Tuning a minibinder against a pentapeptide repeat protein

Near the C-terminal end of a pentapeptide repeat-containing protein from Chloroflexota, a short helix and its flanking loops form a surface of mixed nonpolar, polar and charged groups. A helical, 63-residue minibinder covers this patch. All the complexes described here are computed models, and the binding outcomes are predictions drawn from them, not measurements.

Target sequence: MANQQPIDLLRQGVNAWNAWRQGNPGAGPDLNEADLSGVDLSGANLNRVNLSGTKMSGAILSKADLSWSSLVGADLSEANLRGANLSGADLSAANLTLADLSNADLSKAVLIDTNLIEADLSEANLTDADLTGAFLGQANFRGTLVTPEQLNKAKSPDDIP

Starting binder: MSEAEWYISLVRIMYDAAGEERPSEETLLEAYQAAKEKFGEGEEVSAEEFIEAMIEEIEEREQ

The predicted pose of the binder on its target:
């Protein structure tokens, strides 16, 4: 590939990254443990990308496609994920404290042991998401598509005041 | 956390999800007790069934 460091391409901008993804549909970019803090990734095609352990605190990921990505243990605290596609993503043990997930598609996402304290989930779609062990304290659920059975698998909303 | 506190917390989230004002703590506790009486001791009841029963009781009181 012309760029040996996918992180550098992503940091050059979403348009370059998306063009590269389109030209390399079989590539499996591995951004494991990358530091992407403060990077504007709005609209980035991150479908099926390995983002495990990444530092994305405060990152701008609005309307990004993160479907079926691995975000295991990623730091997404205070990230802007408004309207992002996280369907099928593995967010196990991720830190989403104070993240803006309003209008995000989290259908079928794996949210096992995920920290969602003070996250904004307003209007988000949690259909078929697995909330086992998630921390939901003070999260905003206004208009969220979620079931009582899903919520019953989480930690108590009041366990972490 | 007690079973009552747990179910009360879940019902609060469901009211938030529906965009409705949360019931009072007194109303939530009474709804929990009514649902517990409806299903009887030892009966296996899904969280969804129990919460639906609580919500039905709350809405009946508001009619």
């Amino acid at each position: 590939m012309a760029n040996q460091q996918p992180i550098d391409l992503l940091r050059q901008g979403v348009n370059a990254w998306n063009a590269w993804r389109q030209g390399n549909p079989g590539a499996g970019p591995d951004l494991n443990e990358a530091d992407l803090s403060g990077v504007d990734l709005s609209g980035a095609n991150l479908n099926r990308v390995n983002l495990s352990g990444t530092k994305m605190s405060g990152a701008i990921l609005s309307k990004a496609d993160l479907s079926w990505s691995s975000l295991v243990g990623a730091d997404l605290s205070e990230a802007n994920l408004r309207g992002a596609n996280l369907s099928g993503a593995d967010l196990s043990a991720a830190n989403l404290t104070l993240a803006d997930l309003s209008n995000a598609d989290l259908s079928k996402a794996v949210l096992i042991d995920t920290n969602l304290i003070e996250a904004d989930l307003s209007e988000a779609n949690l259909t078929d998401a697995d909330l086992t062990g998630a921390f939901l304290g003070q999260a905003n659920f206004r208009g969220t598509l979620v079931t009582p059975e899903q919520l019953n698998k989480a930690k108590s909303p009041d366990d972490i005041p | 956390m007690s079973e009552a506190e747990w179910y009360i917390s879940l019902v609060r989230i469901m009211y938030d999800a529906a965009g409705e004002e949360r019931p009072s703590e007194e109303t939530l506790l009474e709804a929990y007790q009514a649902a517990k009486e409806k299903f009887g001791e030892g009966e296996e009841v899904s969280a969804e069934e129990f919460i639906e029963a609580m919500i039905e009781e709350i809405e009946e009181r508001e009619q």

At the start, the binder's first helix lies across target residues Phe141, Pro148, Leu151, Asn152 and Pro157, while the beginning of its third helix meets Pro148, Glu149 and Asn152. Throughout, residues numbered above 63 belong to the target and the rest to the binder.

Problem: Trp6→Arg, in the first helix: keep or toss, binding-wise?

Solution: Keep; predicted binding improves. Tryptophan hydrogen-bonds to the target's Asn152 and spreads over the loop from Ala154 to Pro157. Arginine covers less, but holds on to Asn152 and Pro157 and adds a bond to the Asn152 backbone. This spot may suit a flexible hydrogen-bond donor.

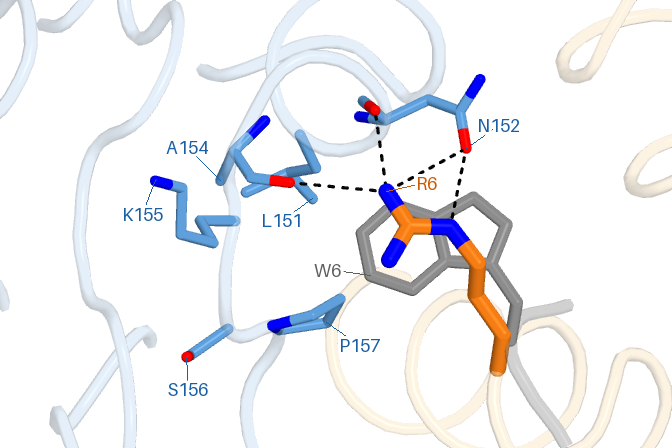
Trp6→Arg, with the old side chain in gray, the new one in orange and target residues, including Asn152 and Pro157, in blue. Here and below, any dashes link polar atoms that lie close in one sampled model; the text goes by what most predictions agree on, which may be fewer bonds.

Problem: Gain, loss or no change from Leu10→Ile, one turn along the helix?

Solution: A predicted gain, so it stays. Leucine touches the target's Leu151 and Asn152, and isoleucine also reaches Pro148 and Pro157. The two are the same size, so branching closer to the backbone probably gives a better fit.

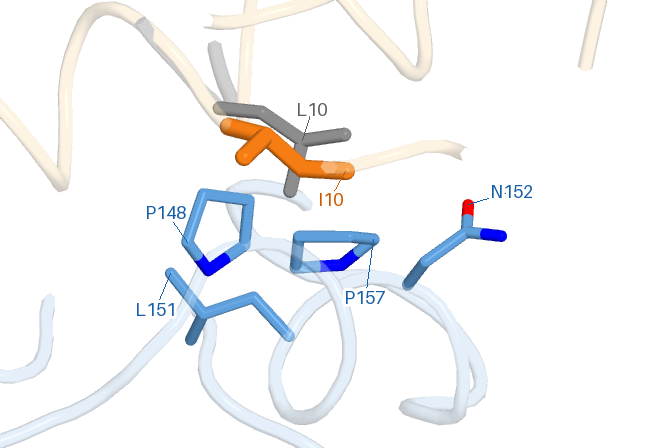
Leu10→Ile among target residues Pro148, Leu151, Asn152 and Pro157.

Problem: Does Met1→Lys/Glu48→Asp lose or gain affinity relative to the best design so far?

Solution: It gains predicted affinity, and both mutations carry forward. At the binder's tip, position 1 shifts from the target's Asp159 to Ser156 and Asp158, placing a positive charge by an acidic stretch. In the third helix, the shorter Asp48 bonds to the backbone of Glu149. Either could explain the gain, which comes despite Arg6 losing its bonds to the target backbone.

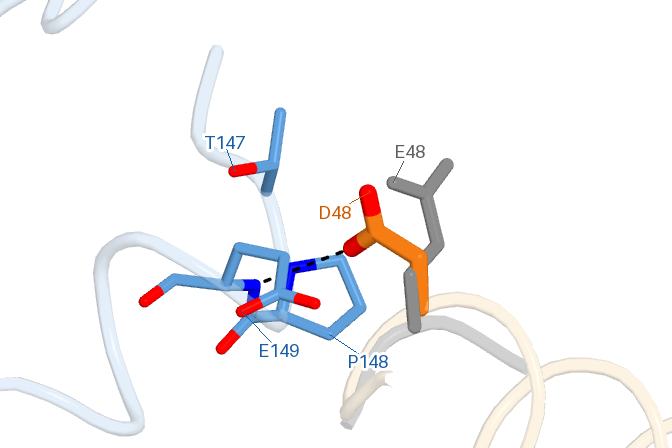
Glu48→Asp beside target residues Thr147, Pro148 and Glu149.

Problem: Where does Ser46→Gly/Ala47→Arg, at the entrance to the third helix, land relative to the best design so far?

Solution: Below it, in the prediction. Ser46 and the Ala47 backbone both hydrogen-bond to the target's Glu149. Neither replacement keeps a lasting contact, and Asp48 loses its bond to the Glu149 backbone too. The missing hydroxyl, the added bulk or both may be responsible.

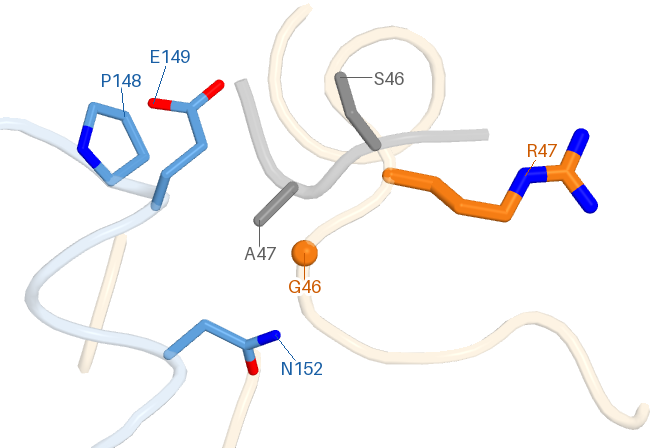
Ser46→Gly/Ala47→Arg near target residues Pro148, Glu149 and Asn152.

Problem: Is binding gained or reduced with Arg6→Phe/Ile10→Leu?

Solution: Predicted binding is greatly reduced. Phenylalanine cannot make arginine's side-chain hydrogen bond to the target's Asn152, and leucine undoes an earlier gain. The binder has no reliable placement in the model, so these explanations are tentative.

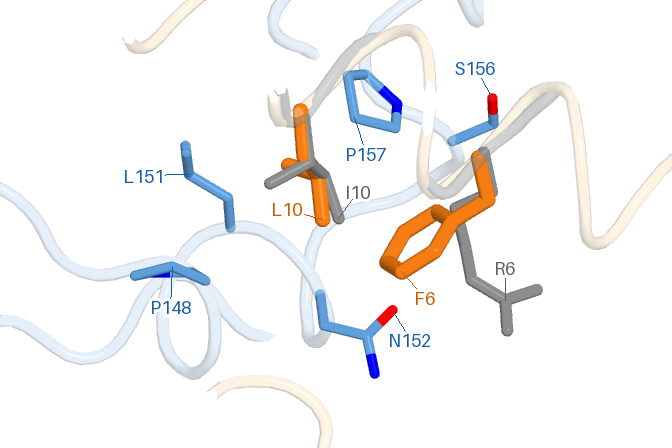
Arg6→Phe/Ile10→Leu laid onto the earlier design's pose, near target residues Leu151, Asn152 and Pro157.

Problem: Arg6→Lys/Arg12→Lys/Ile51→Thr: keep or toss?

Solution: Keep all three; computed binding improves. Where Arg6 bonds to the target's Asn152, Lys6 bonds to the backbones of both Asn152 and Ala154, a natural pairing of an amino group with carbonyl oxygens. Position 12 has no lasting target contact either way, and position 51 in the third helix stays against Pro148. Lys6 is a plausible contributor, but this design does not isolate it.

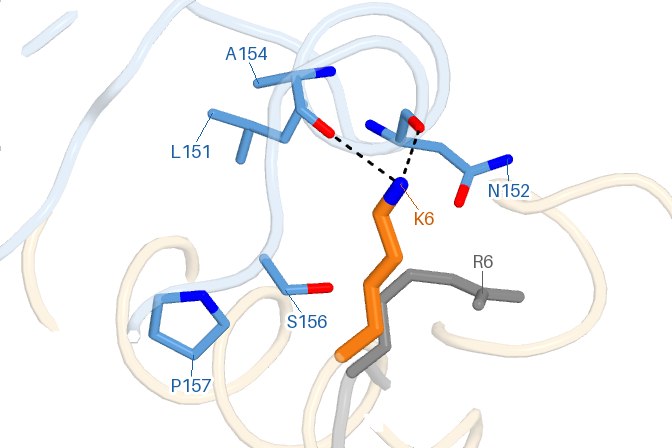
Arg6→Lys beside target residues Asn152, Ala154 and Pro157.

Problem: Gain, loss or no change from Ile13→Thr/Asp16→Glu/Thr51→Asn?

Solution: A large predicted loss. In the first helix, Thr13 still meets the target's Phe141 and Leu151, but offers them a smaller, more polar surface. Glu16 trades a backbone bond with Gly143 for a bond to the Phe141 backbone. Asn51 stays on Pro148, while the Asp48 backbone lets go of Glu149. Any of these changes could contribute.

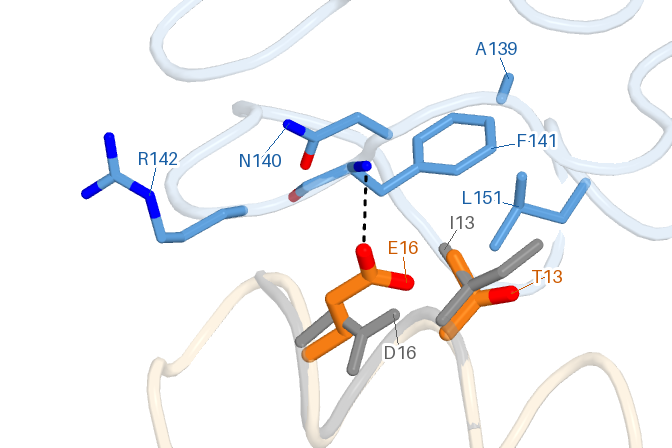
Ile13→Thr/Asp16→Glu near target residues Phe141, Arg142 and Leu151.

Problem: Does Met14→Trp, in the first helix, lose or gain affinity against the best design so far?

Solution: It loses a great deal of predicted affinity. Both side chains rest on the target's Pro148, but with tryptophan, Lys6 loses its hold on Asn152 and Ala154, and the third helix bonds to Asn152 instead. The bulky ring seems to shift the binder.

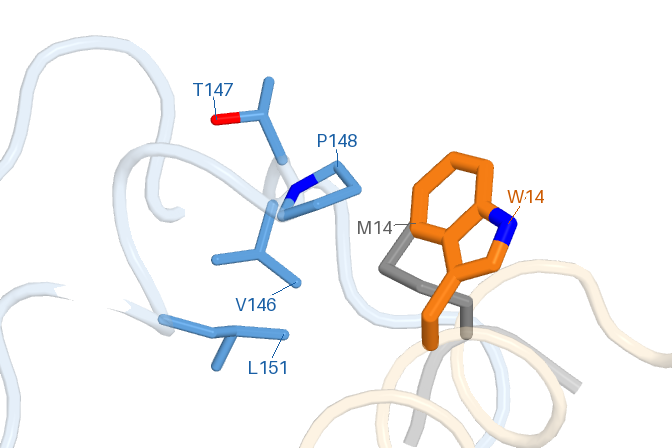
Met14→Trp beside target residues Val146, Pro148 and Leu151.

Problem: Where does Ile10→Leu alone land relative to the best design so far?

Solution: Far below it, as modeled. Position 10 gives up the target's Pro148, Leu151 and Asn152 and touches only Pro157. Lys6 again loses its bonds to the target backbone, and new bonds from Asp48 and Thr51 to Asn152 apparently do not compensate. Isoleucine's shape may help position its neighbors.

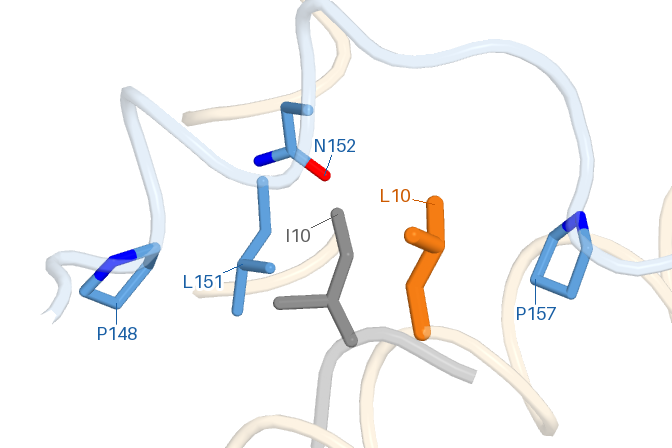
Ile10→Leu among target residues Pro148, Leu151, Asn152 and Pro157.

Problem: Is binding gained or reduced with Lys1→His/Lys6→Thr/Asp48→Lys?

Solution: Sharply reduced, by prediction. In the best design so far, Lys1 forms a salt bridge with the target's Asp159, Lys6 bonds to Asn152 and Ala154, and Asp48 bonds to Glu149. This design alters all three polar anchors, and its modeled position is too uncertain to show which matters most.

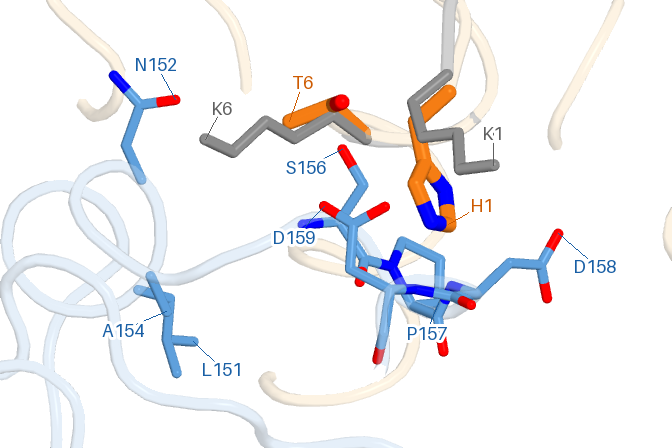
Lys1→His/Lys6→Thr laid onto the earlier design's pose, near target residues Asn152, Ala154 and Asp159.

Problem: Asp48→His: keep or toss?

Solution: Toss; predicted binding worsens. Histidine removes a negative charge next to the target's Glu149, which sounds helpful. Yet only the bond from the binder's own backbone survives, while the packing and the bond to the Glu149 backbone disappear. Aspartate's fit seems to outweigh the repulsion.

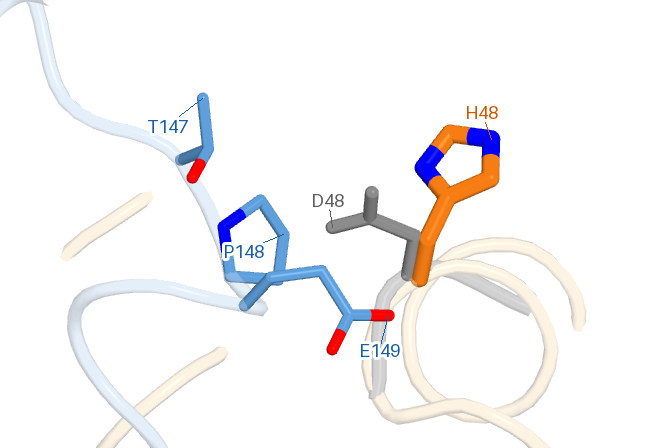
Asp48→His beside target residues Thr147, Pro148 and Glu149.

Problem: Gain, loss or no change from Ile13→Phe?

Solution: A large predicted loss. Isoleucine nestles against the target's Phe141 and Leu151. A rigid ring may be too big for that space, although the model settles on no dependable arrangement in which to check this.

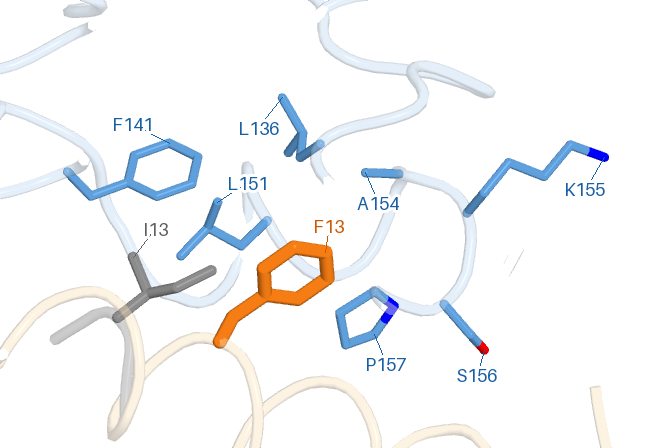
Ile13→Phe near target residues Leu136, Phe141 and Leu151.

Problem: Does Lys1→Met/Lys6→Phe/Ile13→Thr lose or gain affinity compared with the best design so far?

Solution: Expected affinity falls steeply. The mutations remove the amino groups that engage the target's Asp159, Asn152 and Ala154, and put a hydroxyl at a nonpolar contact. The docking is uncertain, and the loss cannot be assigned to one mutation.

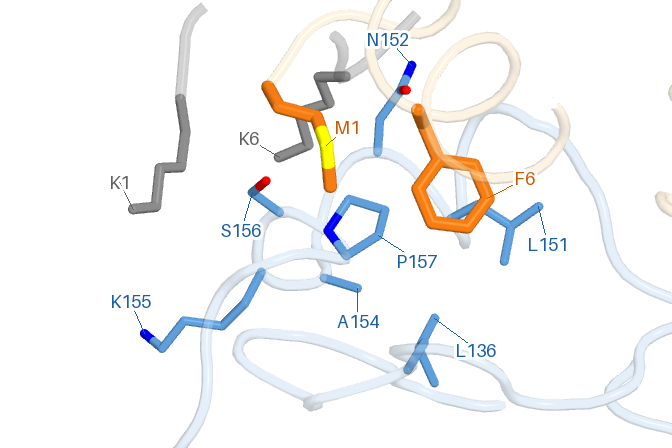
Lys1→Met/Lys6→Phe with target residues Asn152, Ala154 and Pro157.

Problem: Where does Ile13→Leu/Asp48→Arg/Thr51→Ile land relative to the best design so far?

Solution: Far below it in predicted binding. Leu13 and Ile51 keep the same target partners, and Arg48 even forms a salt bridge with Glu149. However, Ser46 and Ala47 lose their hydrogen bonds to that glutamate. The new charge pair may come at the expense of a more useful network, though the other mutations could also hurt.

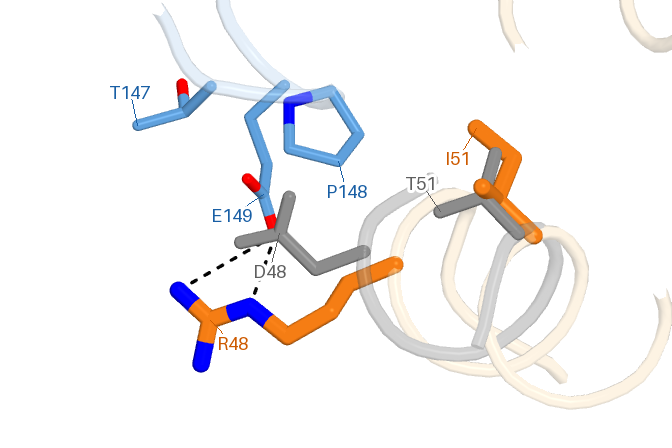
Asp48→Arg/Thr51→Ile beside target residues Thr147, Pro148 and Glu149.

Problem: Is binding gained or reduced with Gly19→Glu, in the loop after the first helix?

Solution: Neither; predicted binding is about the same, and glycine stays. Glycine has no lasting target contact, whereas glutamate touches Gly143 and forms a salt bridge with Arg142. It also approaches the target's Glu123, whose like charge may cancel the benefit.

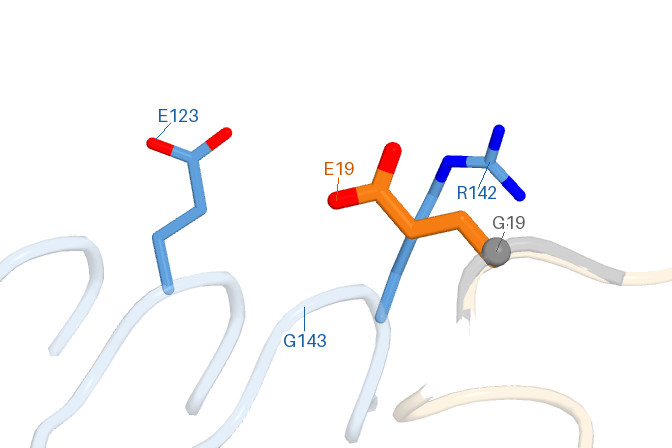
Gly19→Glu near target residues Glu123, Arg142 and Gly143.

Problem: Ile13→Arg: keep or toss?

Solution: Toss; modeled binding is much worse. Arginine still touches the target's Phe141 and Leu151, and also reaches Leu136 and bonds to its backbone. Placing a charge among these nonpolar side chains probably costs more than the added contacts return.

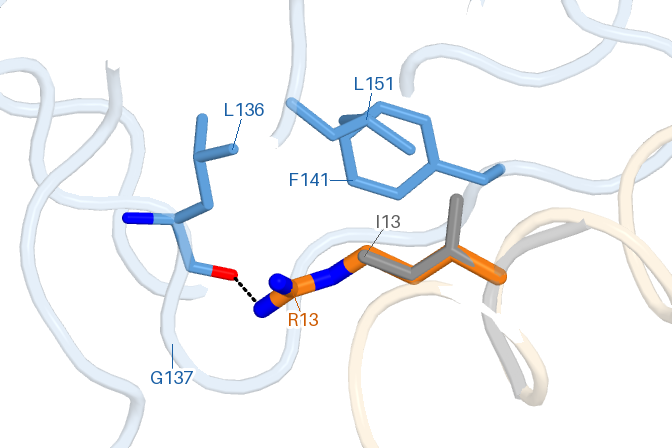
Ile13→Arg among target residues Leu136, Phe141 and Leu151.

Problem: Gain, loss or no change from Ile10→Tyr?

Solution: A large predicted loss. Tyrosine reaches the target's Pro157 and hydrogen-bonds to Asn152, but leaves Pro148. Lys6 swaps its bonds to the target backbone for one to the Asn152 side chain. As with leucine, a different shape here appears to unsettle the neighboring anchor.

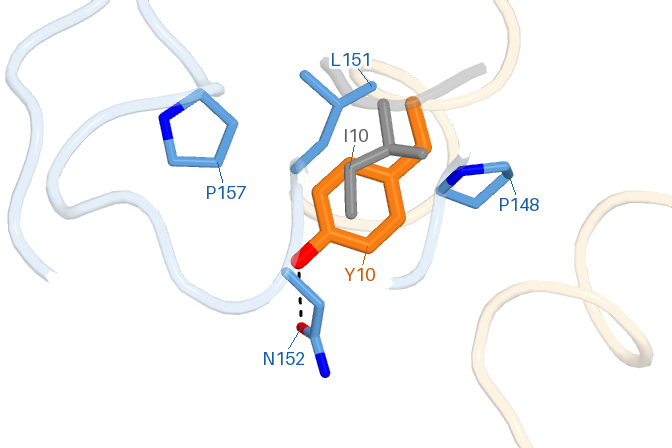
Ile10→Tyr among target residues Pro148, Leu151, Asn152 and Pro157.

The best design overall carries Met1→Lys/Trp6→Lys/Leu10→Ile/Arg12→Lys/Glu48→Asp/Ile51→Thr. It is predicted to bind far better than the starting binder, and its interface is modeled with confidence.

Final binder: KSEAEKYISIVKIMYDAAGEERPSEETLLEAYQAAKEKFGEGEEVSADEFTEAMIEEIEEREQ

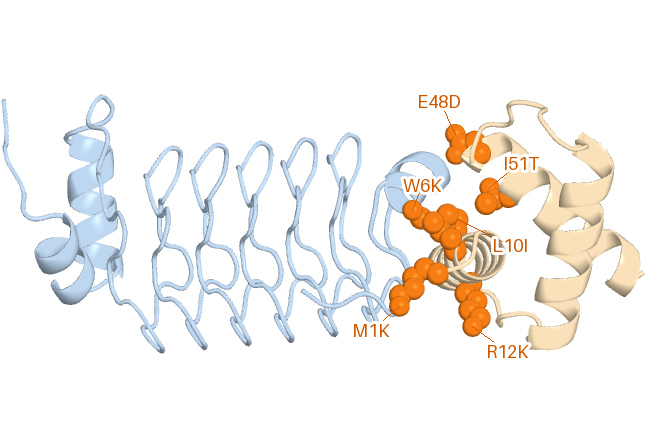
The whole final complex, with the target in pale blue, the binder in pale orange and side chains that differ from the start as orange spheres.

For this target, the predictions favor a closely fitted nonpolar center on the binder's first helix: Ile10 against Pro148, Leu151 and Asn152, Ile13 against Phe141 and Leu151, and Met14 against Pro148. Around it, they favor a long hydrogen-bond donor at position 6, with lysine reaching the Asn152 and Ala154 backbones, and the compact trio Ser46, Ala47 and Asp48 around Glu149. Lys1 near Asp159 and Thr51 on Pro148 belong to the best design, though neither is tested alone.

The predictions argue against aromatic rings at positions 10, 13 and 14, leucine at 10, arginine at 13, and larger side chains at 47 or 48. An extra salt bridge is no guarantee of better modeled binding, particularly when existing hydrogen bonds are lost along the way.